# Mutations in an antibody Fv modelled against FAM13B

The target is human FAM13B: IPLDELQQGGHPDNEVPFIVRHVVDYIEEHGGLEQQGLFQVNGNAETVEWLRQRYDSGEEVDLVKEADVPSAISLLRFFLQELPEPVIPGSLHIHLMQLSQDYNNEDEFGRKLRFLLQQLPPVNYSLLKFLCRFLANVASHHEEIWSANSLAAVFGPDVFHIYTDVEDMKEQEIVSRIMAGLLENYYEFF

The starting Fv, with heavy (HC) and light (LC) chains each numbered sequentially: VH: QVQLVESGGGVVQPGRSLRLSCTASGFTFSSYGMHWVRQAPAKGLEWVATIWYDGYVKQYADSVKGRFTFSRDNSQDTLYLQLNSLRPEDTAVYYCARDQYPLEWGPYAFDIWGQGTMVTVSS VL: AIRMTQSPSSFSASTGDRVTITCRASQDIGSIVAWYQQKSGKAPKFLIYAASTLQSGVPSRFSGSGSGTDFTLTINSLQSEDFATYYCQQQVEYPQTFGQGTRVEIT

In silico complex, binder last:
């Protein structure tokens, strides 16, 4: 379901889809930031699929009773993967890939990235901002466990819908660098 | 000689339309991002619009968004600014300007400016 | 939108004077500021980019400095041809706002 259809009632700047807010709040409230192996263990596939079907049907979900942190993370990632259009639209990918020309100039890389973020639809921007705040929070609390780079490698493909097998390692590298930059410098971009 | 020449200004009534042109010479036009900047009489400079070198992204000031349309024709080395639903506050000299670096899309400084063309919107 | 505020709005100075114009951004913009000179009835002329780097052909009496929110343009020995209005511009986001201008008059 397109993002703009999920955010009924106009263009509230801080509104994100309910499933995303619900899952992230659960992870933050239930010690998820302190768990070892966060993002390293997939949730139980049957549990994740069952929860997903309930969110899709509009049923109430009690994550405390029915989920665990790995399942919540798997739900979040699955939501991002299943969007008809990625959070970072394909129309911007050409220019985002050109950022590799500025790897050695951090100020210029950041400036160009800021201009590209201004091209996002408001609903996409709001979701990206919310997601990056969450991931930056994870990185800042557990730098020995999770760096911005390792989180970017996990979530970058989901945000861009760029999934590497052996064919396109350069795209995955750029995607990871962009996401890491957003997480490391969150308040500069958002 | 690198040069930008604006044309198409004039006197029009509110609500009418006008089309400005900017013709470039002396450089590889298709490699540069381009801008429109306006200056009301006895006032400062106001950024109006940007088009990236490849034409994929166009950005507008809030005061003109929805009314002005920026385009480029690389075969004629010409920029166009379509001014619709003109208002008296659109009265200004309109300059076109070249972005500083070729084959770059994030705007930089505006290194070459045209002489400007005057648009007057009055009853 | 990032607001660029110049000071003073105008002033008079004599040939040979050291002149300083300031530009303040409403938020941190690093060093991403350009300066332009505009003489009466003419198009703006590009002087400085990245706060301090002079464009080719600009006399060495012009200099720029600053980072963060506070920027200055300095003319170290004002010449008669420097009578003009000067504008700063930020280049970190759309809209790429200009300062309101500083008019320098030679007495």
């Amino acid at each position: 379901i397109p993002l703009d259809e999920l955010q009924q009632g106009g263009h509230p700047d801080n509104e994100v889809p309910f499933i995303v807010r619900h899952v992230v709040d659960y992870i933050e409230e239930h010690g998820g930031l302190e768990q070892q192996g966060l993002f390293q263990v997939n949730g139980n596939a049957e549990t994740v699929e069952w929860l997903r079907q309930r969110y899709d049907s509009g049923e109430e979900v009690d994550l405390v009773k029915e989920a665990d942190v790995p399942s919540a993370i798997s739900l979040l990632r699955f939501f991002l993967q299943e969007l008809p259009e990625p959070v970072i639209p394909g129309s911007l990918h050409i220019h985002l890939m050109q950022l590799s020309q500025d790897y050695n100039n951090e100020d210029e890389f950041g400036r160009k990235l800021r201009f590209l973020l201004q091209q996002l639809p408001p609903v996409n921007y709001s979701l990206l901002k919310f997601l990056c705040r969450f991931l930056a929070n994870v990185a800042s609390h557990h730098e020995e466990i999770w760096s911005a780079n390792s989180l970017a490698a996990v979530f970058g493909p989901d945000v861009f819908h760029i999934y590497t097998d052996v064919e396109d390692m350069k795209e995955q590298e750029i995607v990871s660098r962009i996401m890491a930059g957003l997480l490391e410098n969150y308040y500069e971009f958002f | 000689q690198v040069q930008l020449v604006e044309s198409g200004g004039g006197v029009v009534q509110p609500g009418r339309s006008l089309r400005l042109s900017c013709t470039a010479s002396g450089f590889t036009f298709s490699s540069y991002g381009m801008h429109w900047v306006r200056q009301a009489p006895a006032k400062g400079l106001e950024w109006v619009a940007t088009i990236w070198y490849d034409g994929y992204v166009k950005q507008y000031a809030d005061s003109v968004k929805g009314r002005f349309t920026f385009s480029r024709d690389n075969s004629q080395d010409t920029l166009y600014l379509q001014l619709n639903s003109l208002r008296p506050e659109d009265t200004a000299v309109y300059y076109c300007a070249r972005d500083q670096y070729p084959l770059e899309w994030g705007p930089y400084a505006f290194d070459i400016w045209g002489q400007g063309t005057m648009v007057t919107v009055s009853s | 939108a990032i607001r660029m505020t110049q000071s003073p709005s105008s002033f008079s100075a004599s040939t040979g004077d050291r002149v300083t114009i300031t530009c303040r951004a409403s938020q941190d913009i690093g060093s991403i500021v350009a300066w332009y000179q505009q003489k009466s009835g003419k198009a703006p002329k590009f002087l400085i980019y990245a706060a301090s780097t002079l464009q080719s052909g600009v006399p060495s009496r012009f200099s720029g400095s600053g980072s963060g929110t506070d920027f200055t343009l300095t003319i170290n020995s004002l010449q008669s041809e420097d009578f003009a209005t000067y504008y700063c511009q930020q280049q970190v986001e759309y809209p790429q706002t200009f300062g309101q201008g500083t008019r320098v008059e030679i007495t």

All structures here, and the binding outcomes drawn from them, are computed rather than measured.

## LC Q96I

LC Gln96, in CDR-L3, makes no steady contact with the target. When isoleucine replaces it, the complex is predicted to be weaker, and the starting design remains the parent.

The variant cannot be placed reliably on the target, so there are no contacts to explain the loss.

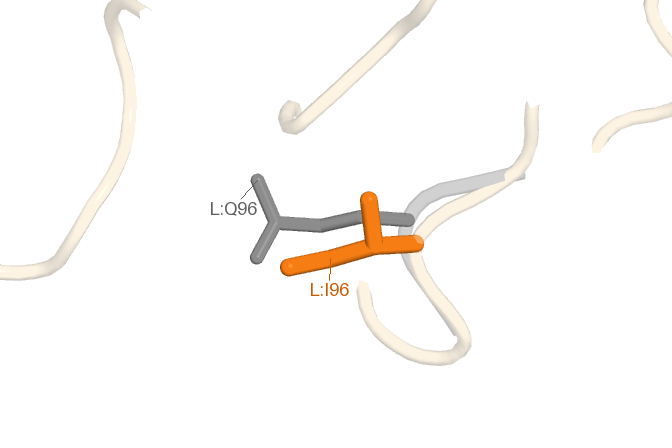
LC Q96I, with the parent laid onto the new pose, the old side chain gray and the new one orange; target residues, blue in the close-ups, are too distant to be drawn here. In every panel, a dashed line is a polar contact in that particular model; the text counts only contacts that most of the models share.

## HC D54L

HC Asp54, in CDR-H2, hydrogen-bonds to target His95. With leucine here, predicted target engagement is comparable to the parent's, and the mutation is not kept.

Leucine cannot form that bond, and the Fv adopts a different pose in which HC Leu54 lies against target Asp168. Because the pose changes, this comparison says little about the value of the original bond.

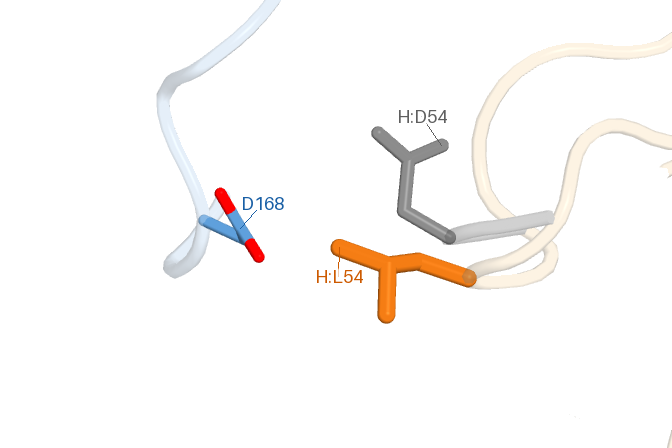
HC D54L beside target Asp168, with the parent laid onto the new pose.

## LC Q96L

LC Gln96, which has no steady partner on the target, now becomes leucine. The variant is predicted to bind far more strongly and becomes the parent.

LC Leu96 packs against target Phe115, and covering that aromatic ring with a nonpolar side chain probably supplies the gain. Isoleucine is similarly hydrophobic yet fares poorly, so shape seems to matter too: it branches right beside the backbone, whereas leucine branches one carbon farther out.

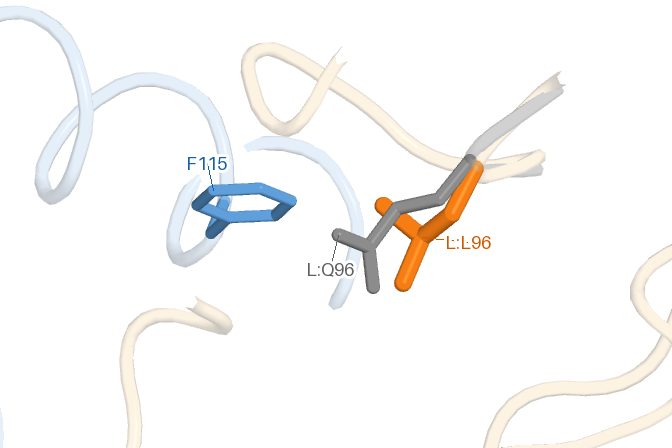
LC Q96L beside target Phe115.

## LC I32Q

LC Ile32, in CDR-L1, rests against target Arg111. When glutamine is introduced, the modelled complex is about as tight as before, so the parent stays.

LC Gln32 also leans on Arg111, and the backbone of HC Gly106 picks up a hydrogen bond to the same arginine. Glutamine's methylene groups may provide much the same packing as isoleucine, while its amide finds no hydrogen-bond partner on the target.

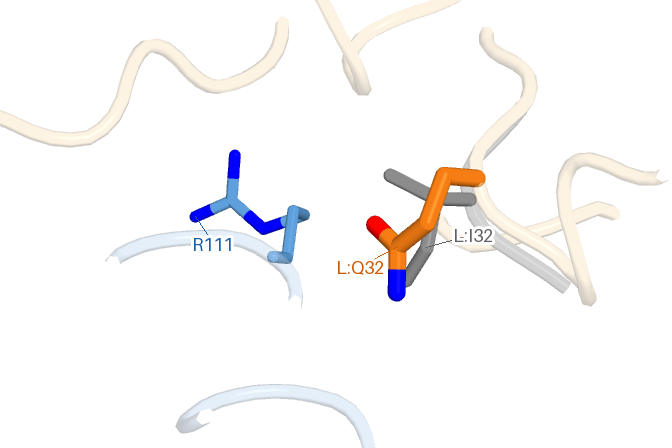
LC I32Q beside target Arg111.

## LC I32Y

The same LC Ile32, touching target Arg111, is changed to tyrosine. Predicted target engagement improves, and this variant becomes the parent.

LC Tyr32 keeps the Arg111 contact, extends to target Asp107, and hydrogen-bonds to both the backbone and the side chain of target Glu108. Its likely advantage over isoleucine and glutamine is that it combines a broad packing surface with a hydroxyl held far enough out to reach new partners.

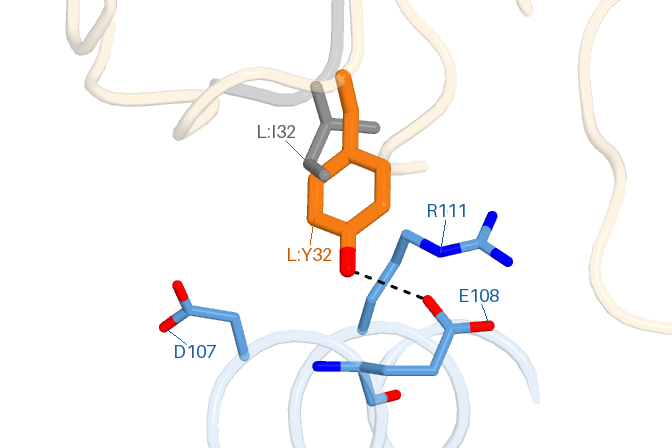
LC I32Y with target Asp107, Glu108 and Arg111.

## HC V57H/W105L

HC Val57, in CDR-H2, touches target Gln119. HC Trp105, in CDR-H3, lies against target His95, Leu99, Lys112 and Leu116 and hydrogen-bonds to Gln98. With histidine and leucine in their respective places, the variant is predicted to bind about as strongly as the parent, and neither mutation is kept.

HC Leu105 loses target Leu99 and Gln98 but holds the rest, while HC His57 keeps Gln119, touches Ser91 and Leu92, and hydrogen-bonds to Ser91. Among other shifts, the HC Leu103 backbone takes over bonding to target Gln98, HC Gln59 loses its bond to Gln119, and LC Glu93 loses its salt bridge to Arg114. Gains and losses plausibly cancel.

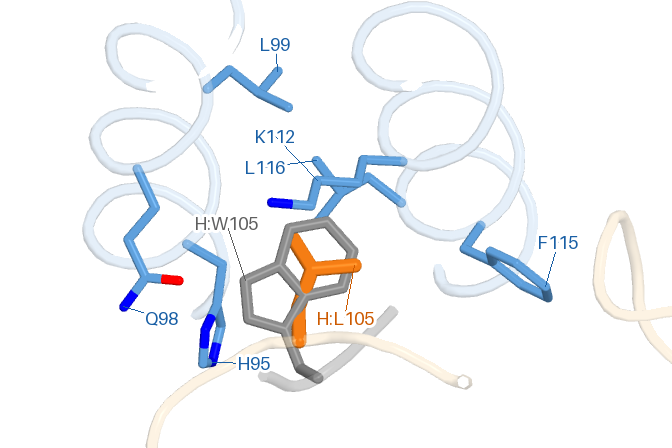
HC W105L with target His95, Gln98, Leu99, Lys112, Phe115 and Leu116.

## LC Y94T

LC Tyr94, in CDR-L3, packs against target Phe115 and Gln118, and its backbone hydrogen-bonds to Gln118. When threonine takes its place, the complex is predicted to be far weaker, so tyrosine stays.

No dependable pose emerges. A short, branched side chain probably cannot cover the surface that the ring does, though size need not be the whole explanation.

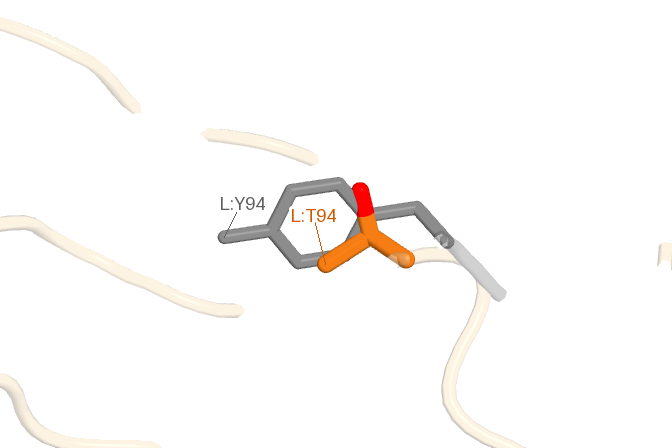
LC Y94T, with the parent laid onto the new pose and no target residue near enough to draw.

## HC W105Q/G106T

HC Trp105 spans target His95, Gln98, Leu99, Lys112 and Leu116, while its CDR-H3 neighbour Gly106 only grazes target Arg111. Changing them to glutamine and threonine leaves predicted engagement comparable, and the parent is retained.

HC Gln105 trades the tryptophan's contacts for a hydrogen bond to target His95, which loses its bond to HC Asp54. HC Thr106 hydrogen-bonds to target Arg111 and touches Lys112 and Phe115, and HC Tyr56 gains a bond to the backbone of target Ser91. These additions may offset the missing ring, but the two mutations cannot be judged separately.

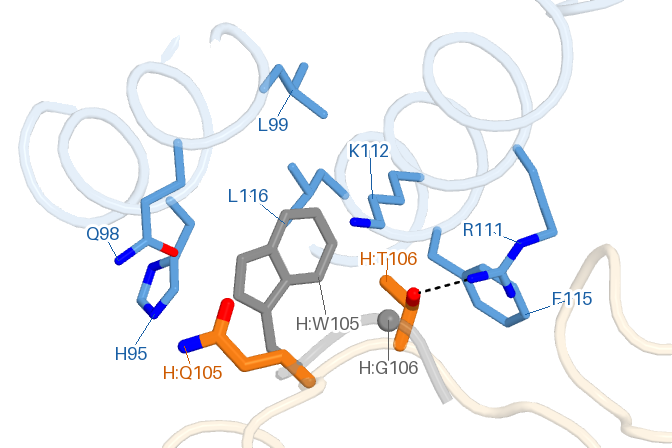
HC W105Q/G106T with target His95, Gln98, Leu99, Arg111, Lys112, Phe115 and Leu116.

## LC Y94F

LC Tyr94, set against target Phe115 and Gln118, loses only its hydroxyl in becoming phenylalanine. The variant is predicted to bind far less strongly than the parent and is dropped.

Its position on the target is uncertain, and the parent's contacts do not explain the loss, since the hydrogen bond to Gln118 comes from the backbone. The hydroxyl might support the loop's shape or suit a partly exposed site. An aromatic ring alone appears insufficient.

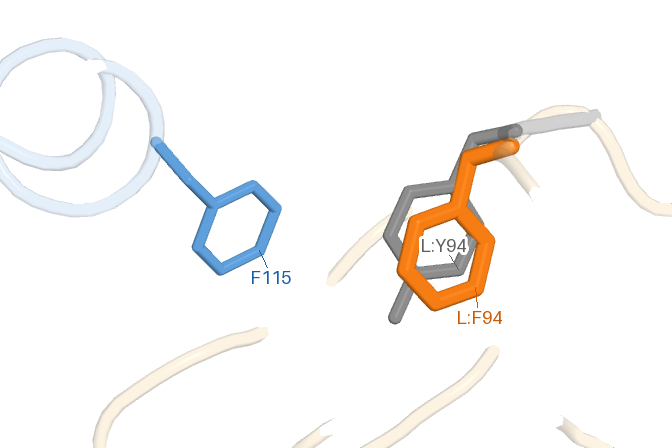
LC Y94F near target Phe115, with the parent laid onto the new pose.

## HC G106V

HC Gly106 just brushes target Arg111. When valine is introduced, the predicted strength of the complex is essentially unchanged, and the parent stays.

HC Val106 sits against target Arg111, Lys112 and Phe115. HC Tyr56 gains contacts with target Ser91 and Leu92, while HC Tyr108 stops packing against target Glu108. Making room for valine may cost as much as its contacts return, so a busier interface is not necessarily a better one.

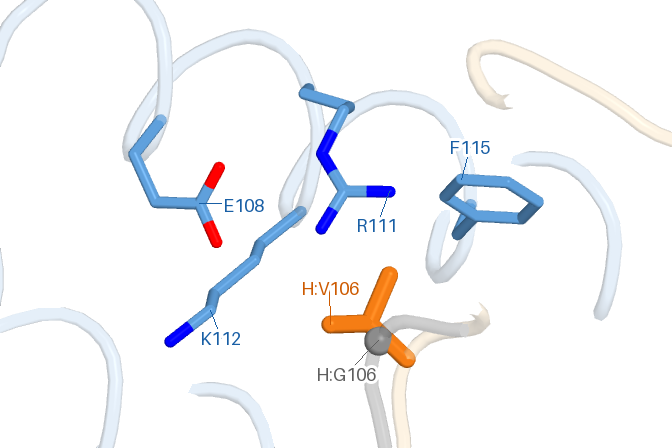
HC G106V with target Glu108, Arg111, Lys112 and Phe115.

## HC G106A/LC G30H

HC Gly106, scarcely touching target Arg111, becomes alanine, and LC Gly30, in CDR-L1 with no steady target contact, becomes histidine. Together they improve predicted engagement, and both pass into the new parent.

HC Ala106 meets target Lys112, and LC His30 both packs against and hydrogen-bonds to target Asp107, although HC Trp105 loses touch with target Leu99. Each new side chain plausibly uses space that glycine leaves empty, but neither is tested alone, so the gain belongs to the pair.

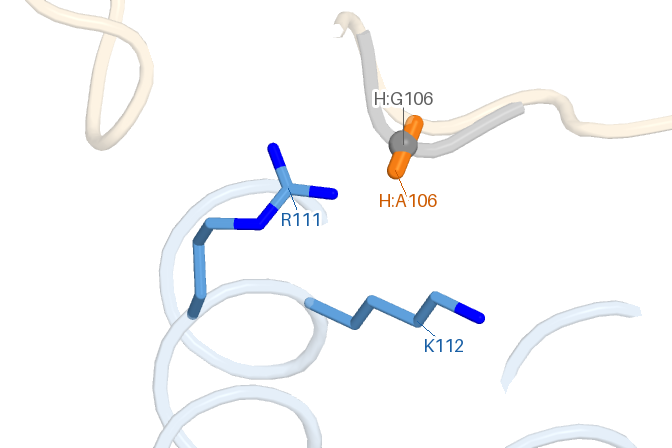
HC G106A with target Arg111 and Lys112.

## HC A106E/LC H30K

HC Ala106, against target Lys112, becomes glutamate, and LC His30, bonded to target Asp107, becomes lysine. The variant is predicted to bind less strongly than the parent and is set aside.

Both residues form salt bridges with the target: HC Glu106 with Arg111 and Lys112, and LC Lys30 with Asp107 and Glu188. However, HC Glu106 also lies against target Phe115 and close to the negative charge of target Glu108. Repulsion and the cost of stripping water from charged groups may outweigh the bridges, though either mutation could be responsible.

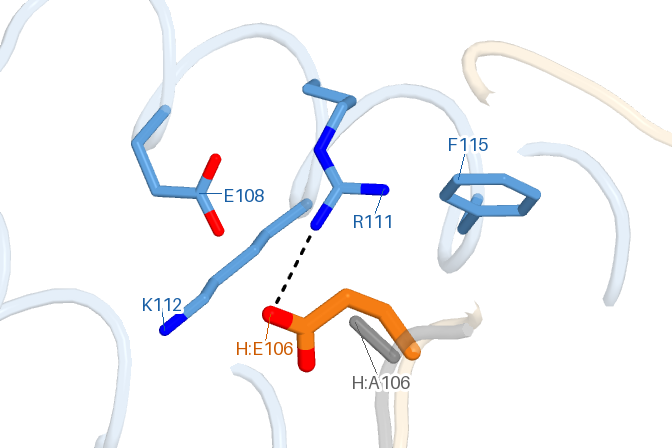
HC A106E with target Glu108, Arg111, Lys112 and Phe115.

## LC V92Y/Y94H

In CDR-L3, LC Val92 touches target Arg111, and LC Tyr94 touches target Phe115 and Gln118. When they become tyrosine and histidine respectively, the modelled complex is weaker, and neither is kept.

LC Tyr92 reaches target Arg114 as well as Arg111. LC His94 retains the Phe115 contact and the backbone bond but no longer packs against Gln118. The other substitutions at LC 94 make histidine the likelier cause, though this pair does not prove it.

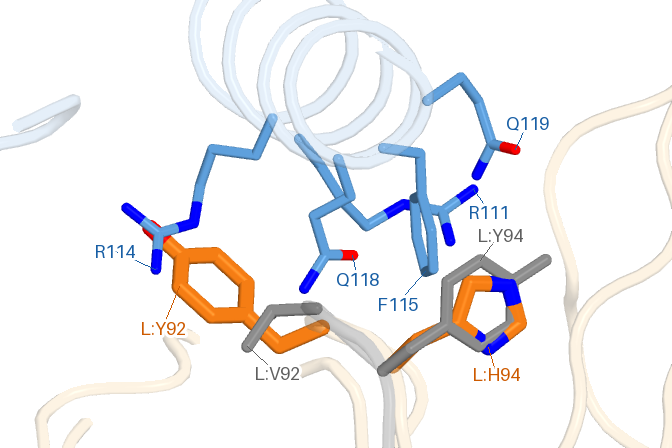
LC V92Y/Y94H with target Arg111, Arg114, Phe115, Gln118 and Gln119.

## LC H30Y

LC His30 lies against target Asp107 and hydrogen-bonds to it. With tyrosine here, predicted engagement is comparable to the parent's, so histidine stays.

LC Tyr30 still touches Asp107 but bonds to target Glu188 instead, and HC Gln59 loses its bond to target Gln119. Either polar ring seems able to serve at this position.

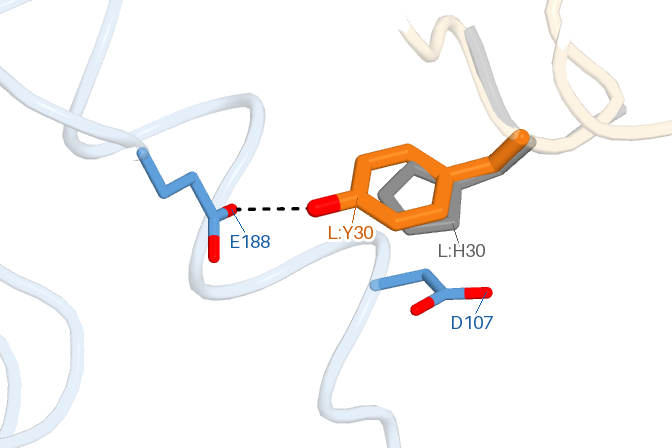
LC H30Y with target Asp107 and Glu188.

## The best design and what FAM13B favors

The best design carries HC G106A and LC G30H/I32Y/Q96L, and is predicted to bind far more strongly than the start, in a confidently modelled pose.

Its sequence: VH: QVQLVESGGGVVQPGRSLRLSCTASGFTFSSYGMHWVRQAPAKGLEWVATIWYDGYVKQYADSVKGRFTFSRDNSQDTLYLQLNSLRPEDTAVYYCARDQYPLEWAPYAFDIWGQGTMVTVSS VL: AIRMTQSPSSFSASTGDRVTITCRASQDIHSYVAWYQQKSGKAPKFLIYAASTLQSGVPSRFSGSGSGTDFTLTINSLQSEDFATYYCQQQVEYPLTFGQGTRVEIT

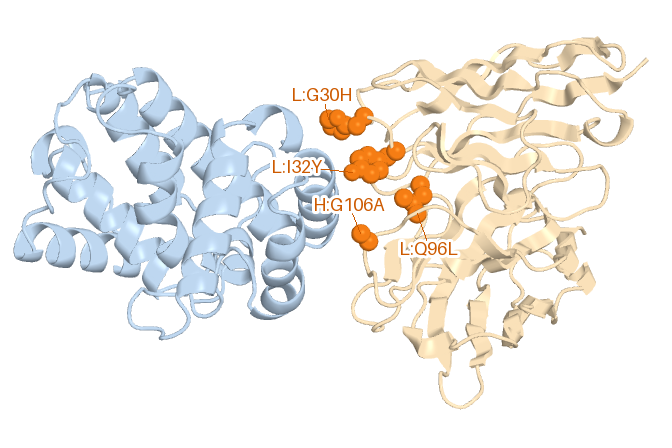
The whole final complex, with the target pale blue, the binder pale orange and the side chains that differ from the start as orange spheres.

The predictions favor a binder that covers the helical stretch of FAM13B from Asp107 to Gln119. The clearest preferences surround target Phe115: leucine at LC 96 and tyrosine at LC 94. Near target Asp107 and Glu108, they favor rings that can both pack and hydrogen-bond, namely tyrosine at LC 32 and, less certainly, histidine or tyrosine at LC 30.

In the heavy chain, a small alanine suits position 106, while Trp52 and Trp105 cover target His95 and Leu116, although HC Trp105 appears replaceable alongside other changes. HC Glu104 pairs with target Lys112, and HC Pro107 and Tyr108 bond to target Arg111, but no variant tests their importance.

The predictions argue against replacing LC Tyr94, even with phenylalanine, against isoleucine at LC 96, and against combining glutamate at HC 106 with lysine at LC 30. On this surface of mixed charges, they favor well-fitted neutral side chains over those extra salt bridges.